# Mutating a nanobody against a DUF3658 domain-containing protein

The surface this nanobody covers is mostly helical, with a few loop residues alongside, and mixes charged, polar and hydrophobic side chains. It belongs to a DUF3658 domain-containing protein from Paraburkholderia domus.

Target sequence: MKKDLEGNRSSARSFALTPSQQGIVDKLDEPALREIDAAILKNVSQDWRKVAMVVGLAMLELKNRVRGIPDVFYSQRVTVLAEQGSIEASGDLMQMQQCEVRLRSRQ

Starting nanobody: EVQLVESGGGLVQAGGSLGLSCSASGLISSIYAMGWYRQAPGKQREFVARIYSNGIINYADTVKGRFTISRDNAKNTVYLQMNSLKPEDTAVYYCSSRTRSLKEYWGQGTLVTVSS

This is the structural model for those sequences.
């Protein structure tokens, strides 16, 4: 489906990593990636919560252990976790401030 | 850069089985997922199966129970075992890999033809 100019332009641009950022995140080792995913999951609950809030809390937790990783990457990890089935998403994951997530309770 | 080399395509009768493989080389430490897509004549490329570095697996509904994806981490190779094949499974099958930054790499495609 085509994106409209209003929402899709803003969301698409804020969701992209720069080439430099791509290089940094692609070199992350598995333990660092697991720390990021764990911090995200720690801040997702059974109740719907904004992705922007989950990302912000995860970054705050990790600011001294996992540095130089942009919020866009954290939101991309939220997308991956939802894609994998670890969490449930409502709304457009590319619109971090509007999209919500929660833990997948049962089947 | 990631390079993907596919093998295993061919002609098989309906109800038969076929295994595909795909080897990854290059900057493989950045890969977080590998998978398979397919494209039938006149149709858009569609998702078939994906395996993530943490072992989670997803299948398209149309292939669940018939196809199995697996990975050999030592060889950086992903496999697709296709059983109970149907004529509608006829397509060019593409291996894909996705890096942590969501950059995607594609193989050349391998043709699978299922005759009735």
């Amino acid at each position: 489906m085509k994106k409209d100019l209003e929402g899709n332009r803003s969301s698409a641009r804020s969701f992209a990593l720069t080439p430099s950022q791509q290089g940094i995140v692609d070199k992350l080792d598995e333990p660092a990636l697991r720390e990021i995913d764990a911090a995200i999951l720690k801040n997702v609950s059974q109740d719907w919560r904004k992705v922007a809030m989950v990302v912000g809390l995860a970054m705050l937790e990790l600011k001294n252990r996992v540095r130089g990783i942009p919020d866009v990457f954290y939101s991309q990890r939220v997308t991956v976790l939802a894609e994998q089935g670890s969490i449930e998403a409502s709304g457009d994951l590319m619109q971090m401030q509007q999209c919500e997530v929660r833990l997948r309770s049962r089947q | 850069e990631v390079q993907l080399v596919e093998s295993g395509g061919g002609l098989v009768q309906a109800g038969g089985s076929l295994g595909l493989s795909c080897s990854a080389s290059g900057l493989i430490s950045s890969i977080y997922a590998m998978g398979w897509y397919r494209q039938a004549p006149g149709k858009q490329r569609e998702f078939v199966a994906r395996i993530y570095s943490n072992g989670i697996i997803n299948y398209a509904d149309t292939v669940k129970g018939r196809f199995t994806i697996s990975r050999d981490n030592a060889k950086n190779t992903v496999y697709l075992q296709m059983n109970s094949l149907k004529p509608e499974d006829t397509a060019v099958y593409y291996c894909s890999s996705r890096t942590r930054s969501l950059k995607e790499y594609w193989g050349q495609g391998t043709l699978v033809t299922v005759s009735s």

Every structure and outcome here comes from a computational prediction, and none has been measured in a lab. Residues are numbered sequentially along each chain, without an antibody numbering scheme.

At the start, the nanobody's CDR3 lies against target Q22, D26, E30, L33 and Q76 and also reaches E83. CDR2 meets target E83 and Q84, while CDR1 touches target D26 and V80. Each step mutates the nanobody and is compared with the baseline, the best design so far.

## Step 1: S29→D, R50→Y, R100→G

This variant scores far below the starting design, and no reliable pose emerges. S29 has no steady contact, but R50 in CDR2 forms a salt bridge with target E83, and R100 in CDR3 forms one with target E30 while packing on L33. Neither tyrosine nor glycine can supply that positive charge.

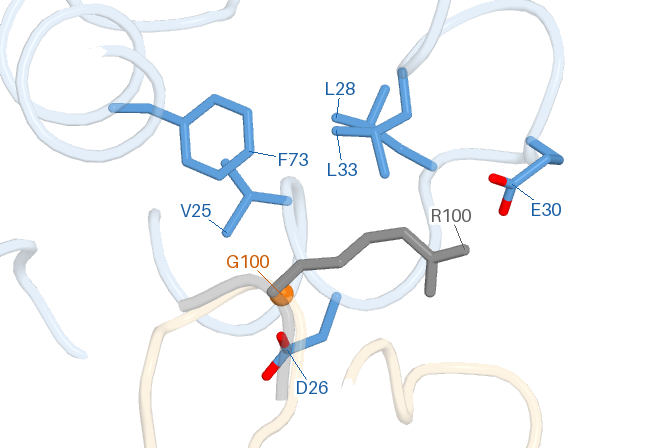
R100→G overlaid on the earlier pose near target D26, E30 and L33, with the old side chain gray, the new one orange and target residues blue. The close-ups each come from a single predicted structure, whose polar contacts are dashed; the text goes by what most predictions agree on, which may be fewer bonds.

## Step 2: I56→Q, S101→T

The pair lands far below the baseline, with its placement uncertain. I56 in CDR2 ordinarily packs on target Q84, and S101 in CDR3 grips target D26 through both backbone and side chain. Glutamine makes the first site polar, while threonine's extra methyl may crowd the second.

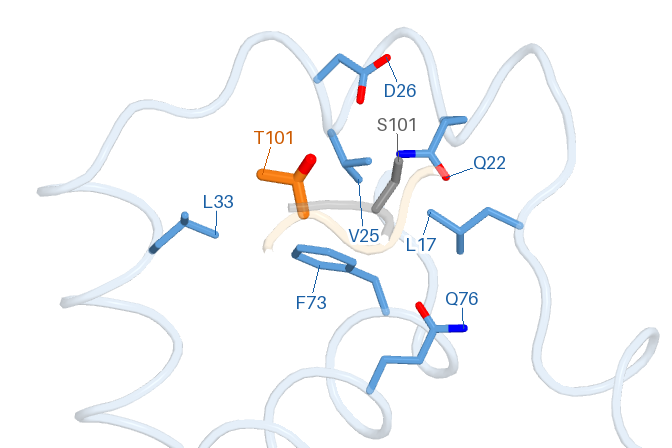
S101→T beside target Q22, D26 and F73.

## Step 3: Y52→F, I56→D

These CDR2 mutations score far below the baseline and leave no dependable pose. Phenylalanine lacks the hydroxyl that Y52 offers target E83. Aspartate replaces a hydrophobic contact on target Q84 with a negative charge, which the neighboring E83 may repel.

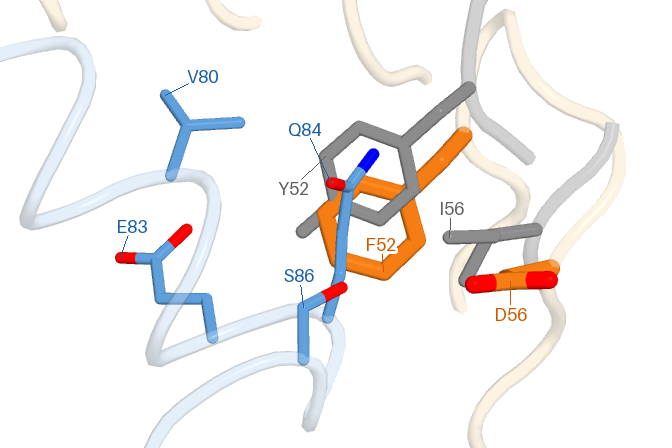
Y52→F and I56→D near target V80, E83 and Q84.

## Step 4: Y52→F, I56→T

The result is below the baseline, again without a trustworthy pose. Only position 56 differs from step 3, so the smaller drop suggests that neutral threonine suits this spot better than aspartate. The remaining loss could come from either mutation.

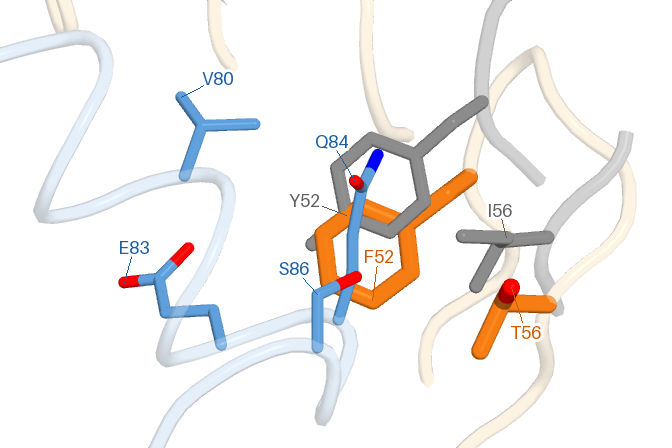
Y52→F and I56→T near target V80, E83 and Q84.

## Step 5: S29→P, R100→K

This design scores above the baseline and replaces it. K100 gives up arginine's salt bridge with target E30, but keeps the backbone hydrogen bond to D26, packs on D26 and L33, and bonds to the backbone of L28. The nanobody's S53 now hydrogen-bonds to target E30. P29 makes no steady contact, though it might stiffen CDR1. The two mutations' contributions cannot be separated.

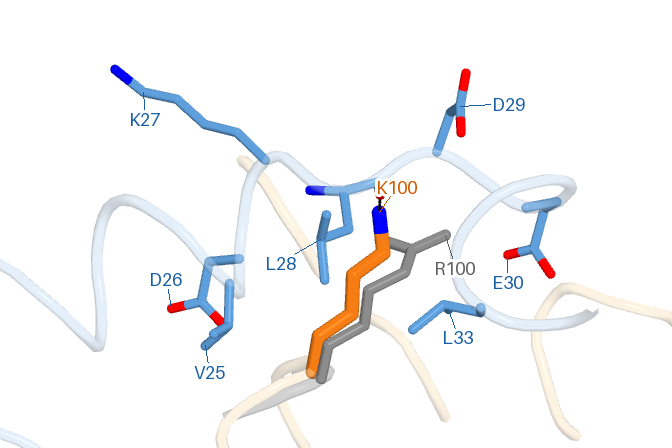
R100→K among target D26, L28, E30 and L33.

## Step 6: S30→N, Y32→D

Together these CDR1 mutations score below the new baseline. N30 gains a hydrogen bond to the backbone of target D26, and D32 trades tyrosine's packing on target L33 and hydrogen bond to R77 for a salt bridge with R77. S101 adds contacts with target Q22 and F73. However, S53 lets go of target E30 and K100 of target D26, losses that may outweigh the gains.

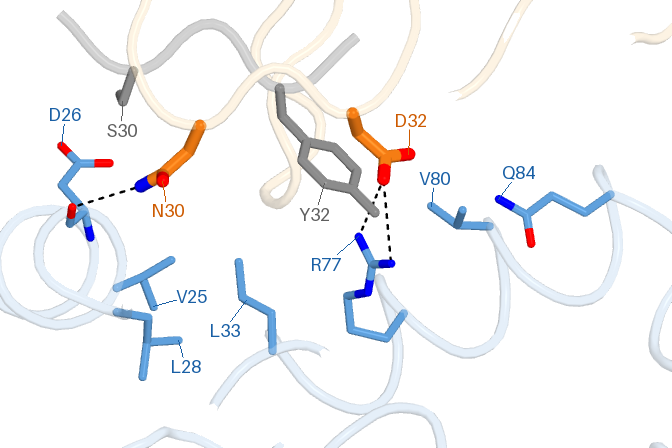
Y32→D and S30→N near target D26, L33 and R77.

## Step 7: S53→R, K100→V

The variant falls below the baseline. R53 turns a hydrogen bond with target E30 into a salt bridge. V100 packs on target L33 and F73 and makes a backbone bond to R77, but loses lysine's bonds to D26 and L28. The new contacts look reasonable and do not clearly explain the drop.

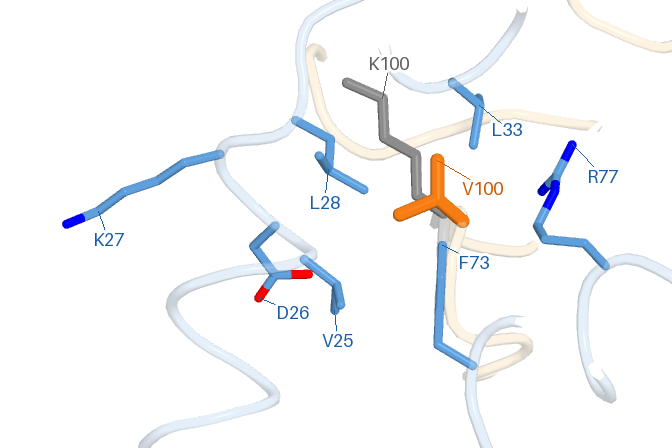
K100→V near target D26, L28, L33, F73 and R77.

## Step 8: S101→T, L102→I

Although chemically conservative, this CDR3 pair scores far below the baseline, and the model cannot place it reliably. Both replacements branch close to the backbone, which may disturb how S101 meets target D26 and how L102 rests on target Q76.

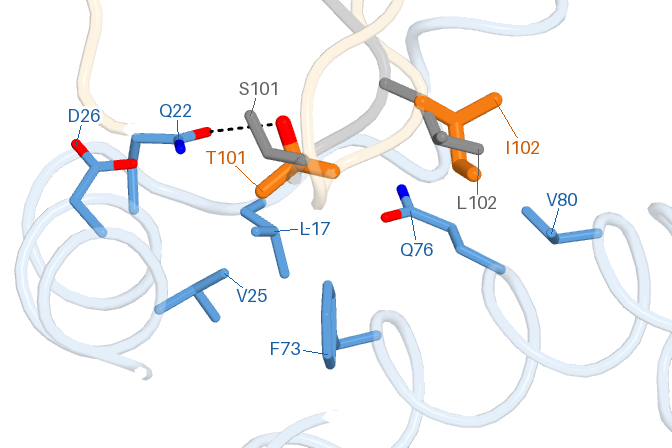
S101→T and L102→I near target Q22, D26 and Q76.

## Step 9: N58→S, R98→G, L102→V

The trio scores far below the baseline, with no settled pose. N58 in CDR2 only grazes the target, whereas R98 in CDR3 forms a salt bridge with target E83. Glycine removes that charge and may loosen the loop, and valine has less reach toward target Q76 than leucine.

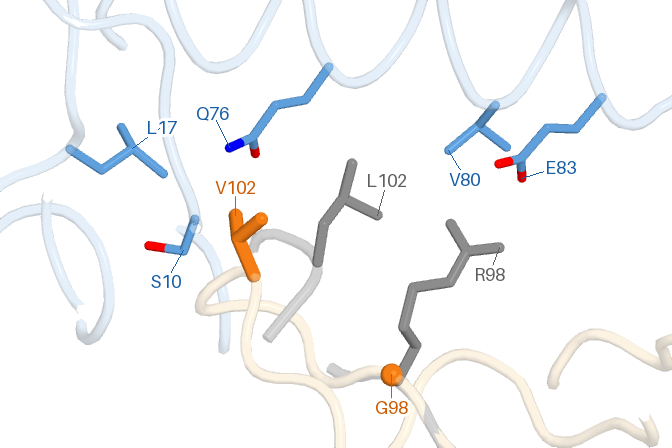
L102→V and R98→G overlaid on the earlier pose near target Q76, V80 and E83.

## Step 10: S30→D, S101→V

This combination also scores far below the baseline, its pose unresolved. Both positions face target D26. Aspartate brings a like charge near it, and valine removes the hydroxyl that bonds to it, so either could be responsible.

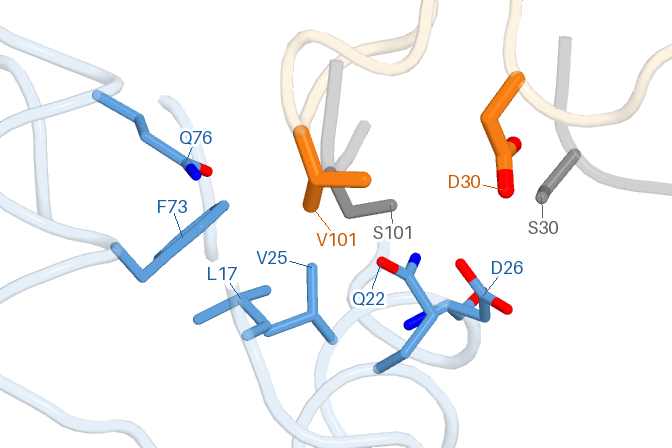
S101→V and S30→D near target Q22, V25 and D26.

## Step 11: Y32→H, N58→S, R98→K

The design comes in far below the baseline and has no convincing pose. Histidine offers a smaller ring where Y32 meets target L33 and R77. K98 stays positive but may miss arginine's reach and bonding geometry at target E83. The effect of shortening N58 cannot be singled out.

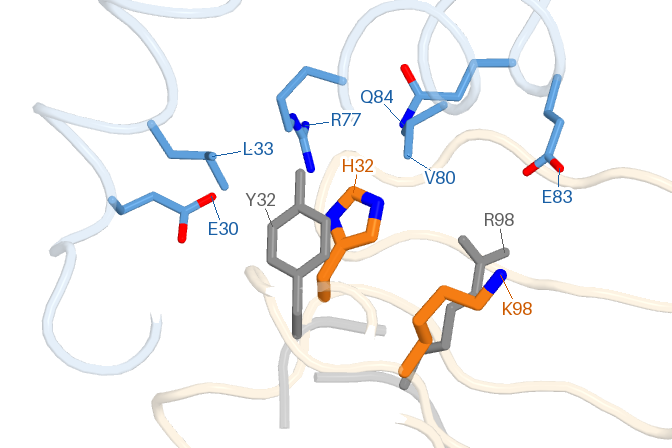
Y32→H and R98→K near target L33, R77 and E83.

## Step 12: S30→T, Y32→R

These mutations score far below the baseline, leaving the placement in doubt. S30 has only a faint contact with target D26. The more evident risk is R32, whose positive charge may be repelled by target R77, previously tyrosine's hydrogen-bond partner.

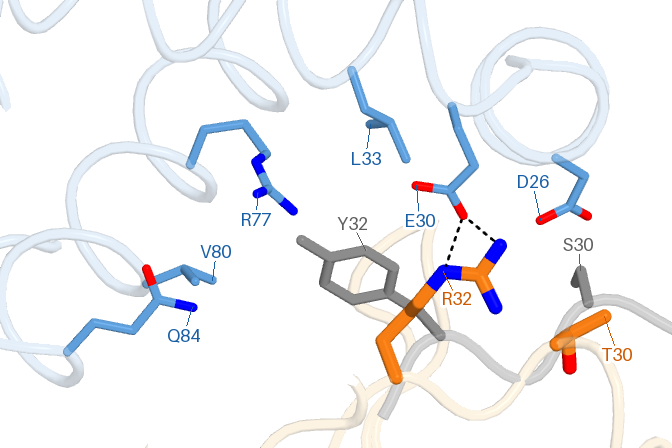
Y32→R and S30→T near target D26, L33 and R77.

## Step 13: N58→D, T99→S

Two small changes put the design far below the baseline, with no secure pose. Both original residues scarcely meet the target, so lost contacts explain little. D58 may be repelled by target E83, and serine could alter the shape of CDR3.

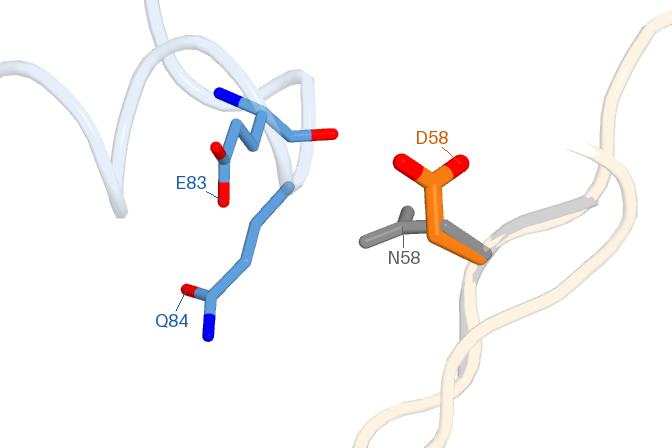
N58→D overlaid on the earlier pose beside target E83 and Q84.

## Step 14: Y32→S, T99→R, K100→Y

This set scores above the baseline and is carried forward. Y100 packs on target L28, L33 and F73, a hydrophobic patch suited to a ring, and its backbone bond moves from D26 to R77. R99 engages target D26 through a salt bridge, packing and a bond to its backbone.

S32 loses tyrosine's contacts, including target L33, perhaps leaving room for Y100. Elsewhere, S101 gains packing on target F73 and L102 on target F15, while S53 releases target E30 and Y52 leaves target V80. The gain belongs to the three mutations jointly.

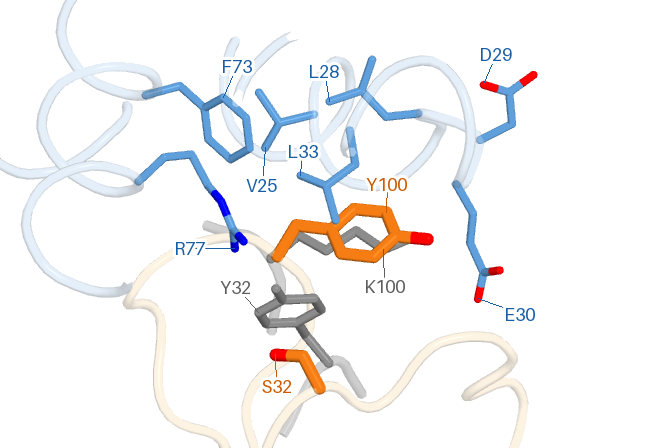
K100→Y and Y32→S near target L28, L33, F73 and R77.

## Step 15: N54→K, N58→H

The pair scores below the baseline. K54 in CDR2 packs on target Q84, which asparagine only brushes. H58 packs on target E83 but gives up the hydrogen bond N58 now makes to its backbone. Y52 also gains packing there, yet R50 loses its salt bridge, suggesting that packing is a poor exchange for polar bonds to this target glutamate.

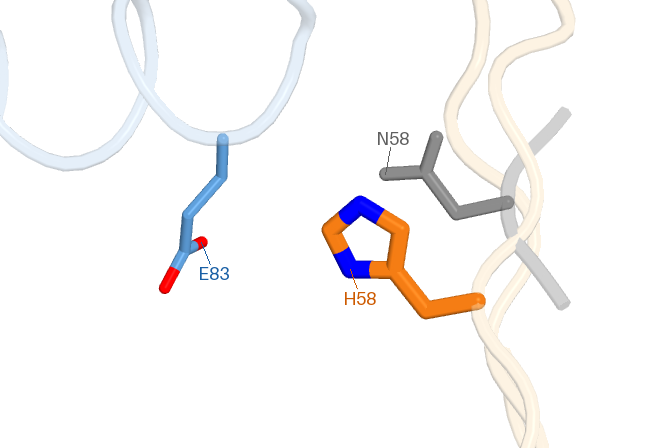
N58→H beside target E83.

## Step 16: Y52→T, I56→F, R98→Y

Far below the baseline is where this variant scores, and no clear pose appears. T52 is probably too short to keep tyrosine's bond to target E83, and Y98 cannot form a salt bridge with it. F56 also adds bulk against target Q84.

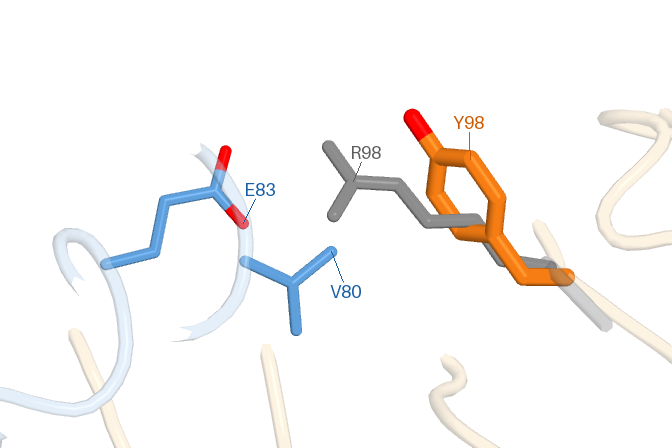
R98→Y overlaid on the earlier pose near target V80 and E83.

## Step 17: S30→H, Y100→L, L102→H

The combination scores far below the baseline and cannot be positioned with confidence. Leucine offers less surface than Y100 to target L28, L33 and F73. H102 puts a polar ring where leucine now packs on target F15, Q76 and T79. H30 enlarges a residue that only skims target E30.

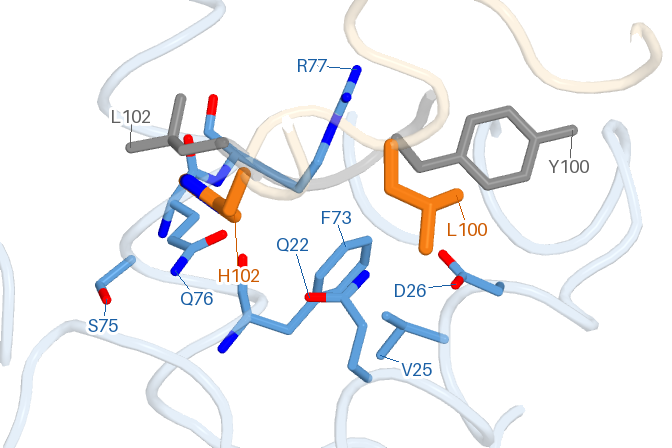
Y100→L and L102→H overlaid on the earlier pose near target D26, F73 and Q76.

## Step 18: S32→D, S53→Y, R99→T

These mutations score above the baseline, and all three are kept. Where neither serine has a steady contact, D32 forms a salt bridge with target R77, and Y53 packs along target E30, L33 and R34 and hydrogen-bonds to D37. The restored T99 hydrogen-bonds to target D26 in place of arginine's salt bridge.

S30 gains a bond to the backbone of target L28 and Y52 regains target V80, although L102 keeps only its packing on target Q76. D32 makes the same salt bridge in step 6, so its value may depend on its neighbors, with Y53 and Y100 now covering target L33.

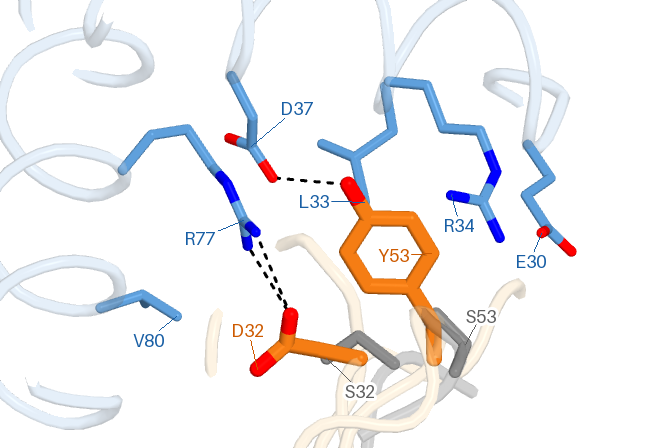
S53→Y and S32→D near target E30, L33, R34, D37 and R77, with the two nanobodies superposed.

## Step 19: S30→Y, R50→H, L102→N

This variant scores far below the baseline and lacks a reliable pose. S30 now bonds to the backbone of target D26 and L28, where tyrosine may not fit. Histidine is unlikely to sustain R50's salt bridge with target E83, and asparagine replaces the hydrophobic side chain on target Q76.

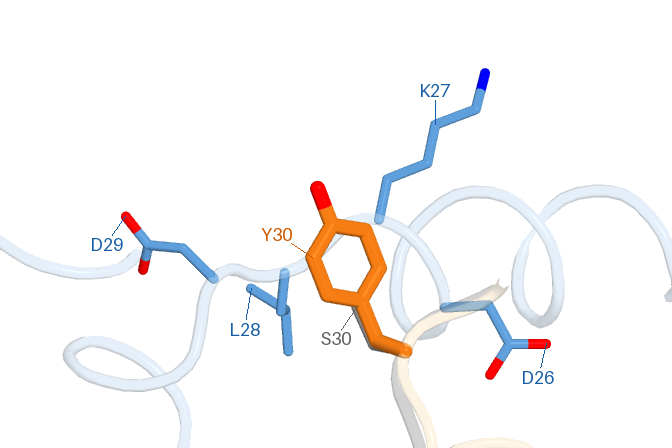
S30→Y overlaid on the earlier pose beside target D26, K27, L28 and D29.

## The resulting design

The step 18 design is the best overall. It scores far above the start, has a confidently predicted interface, and carries four net mutations: S29→P, Y32→D, S53→Y and R100→Y.

Final nanobody: EVQLVESGGGLVQAGGSLGLSCSASGLIPSIDAMGWYRQAPGKQREFVARIYYNGIINYADTVKGRFTISRDNAKNTVYLQMNSLKPEDTAVYYCSSRTYSLKEYWGQGTLVTVSS

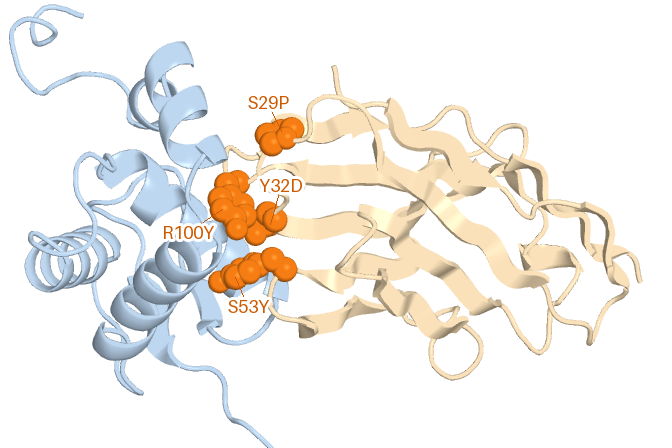
The final complex, with the target pale blue, the nanobody pale orange and side chains that differ from the start as orange spheres.

## What this target wants

The predictions favor polar bonds around two acidic target residues. Target E83 takes salt bridges from the nanobody's R50 and R98, a hydrogen bond from Y52 and a bond to its backbone from N58. Target D26 is held by the small polar residues S30, T99 and S101 and by the backbone of Y100.

They also favor aromatic coverage around target L33, with Y100 extending to target L28 and F73, and Y53 to target E30, R34 and D37. In that setting, D32 complements target R77. Hydrophobic I56 and L102 rest on target Q84 and Q76, respectively.

The predictions discourage replacing R50, Y52, I56, R98 or L102, putting branched side chains at 101, adding negative charge near target D26 or E83, and facing target R77 with arginine. Because every step combines mutations, these preferences are inferred from patterns, and whether any of these designs really binds remains unknown.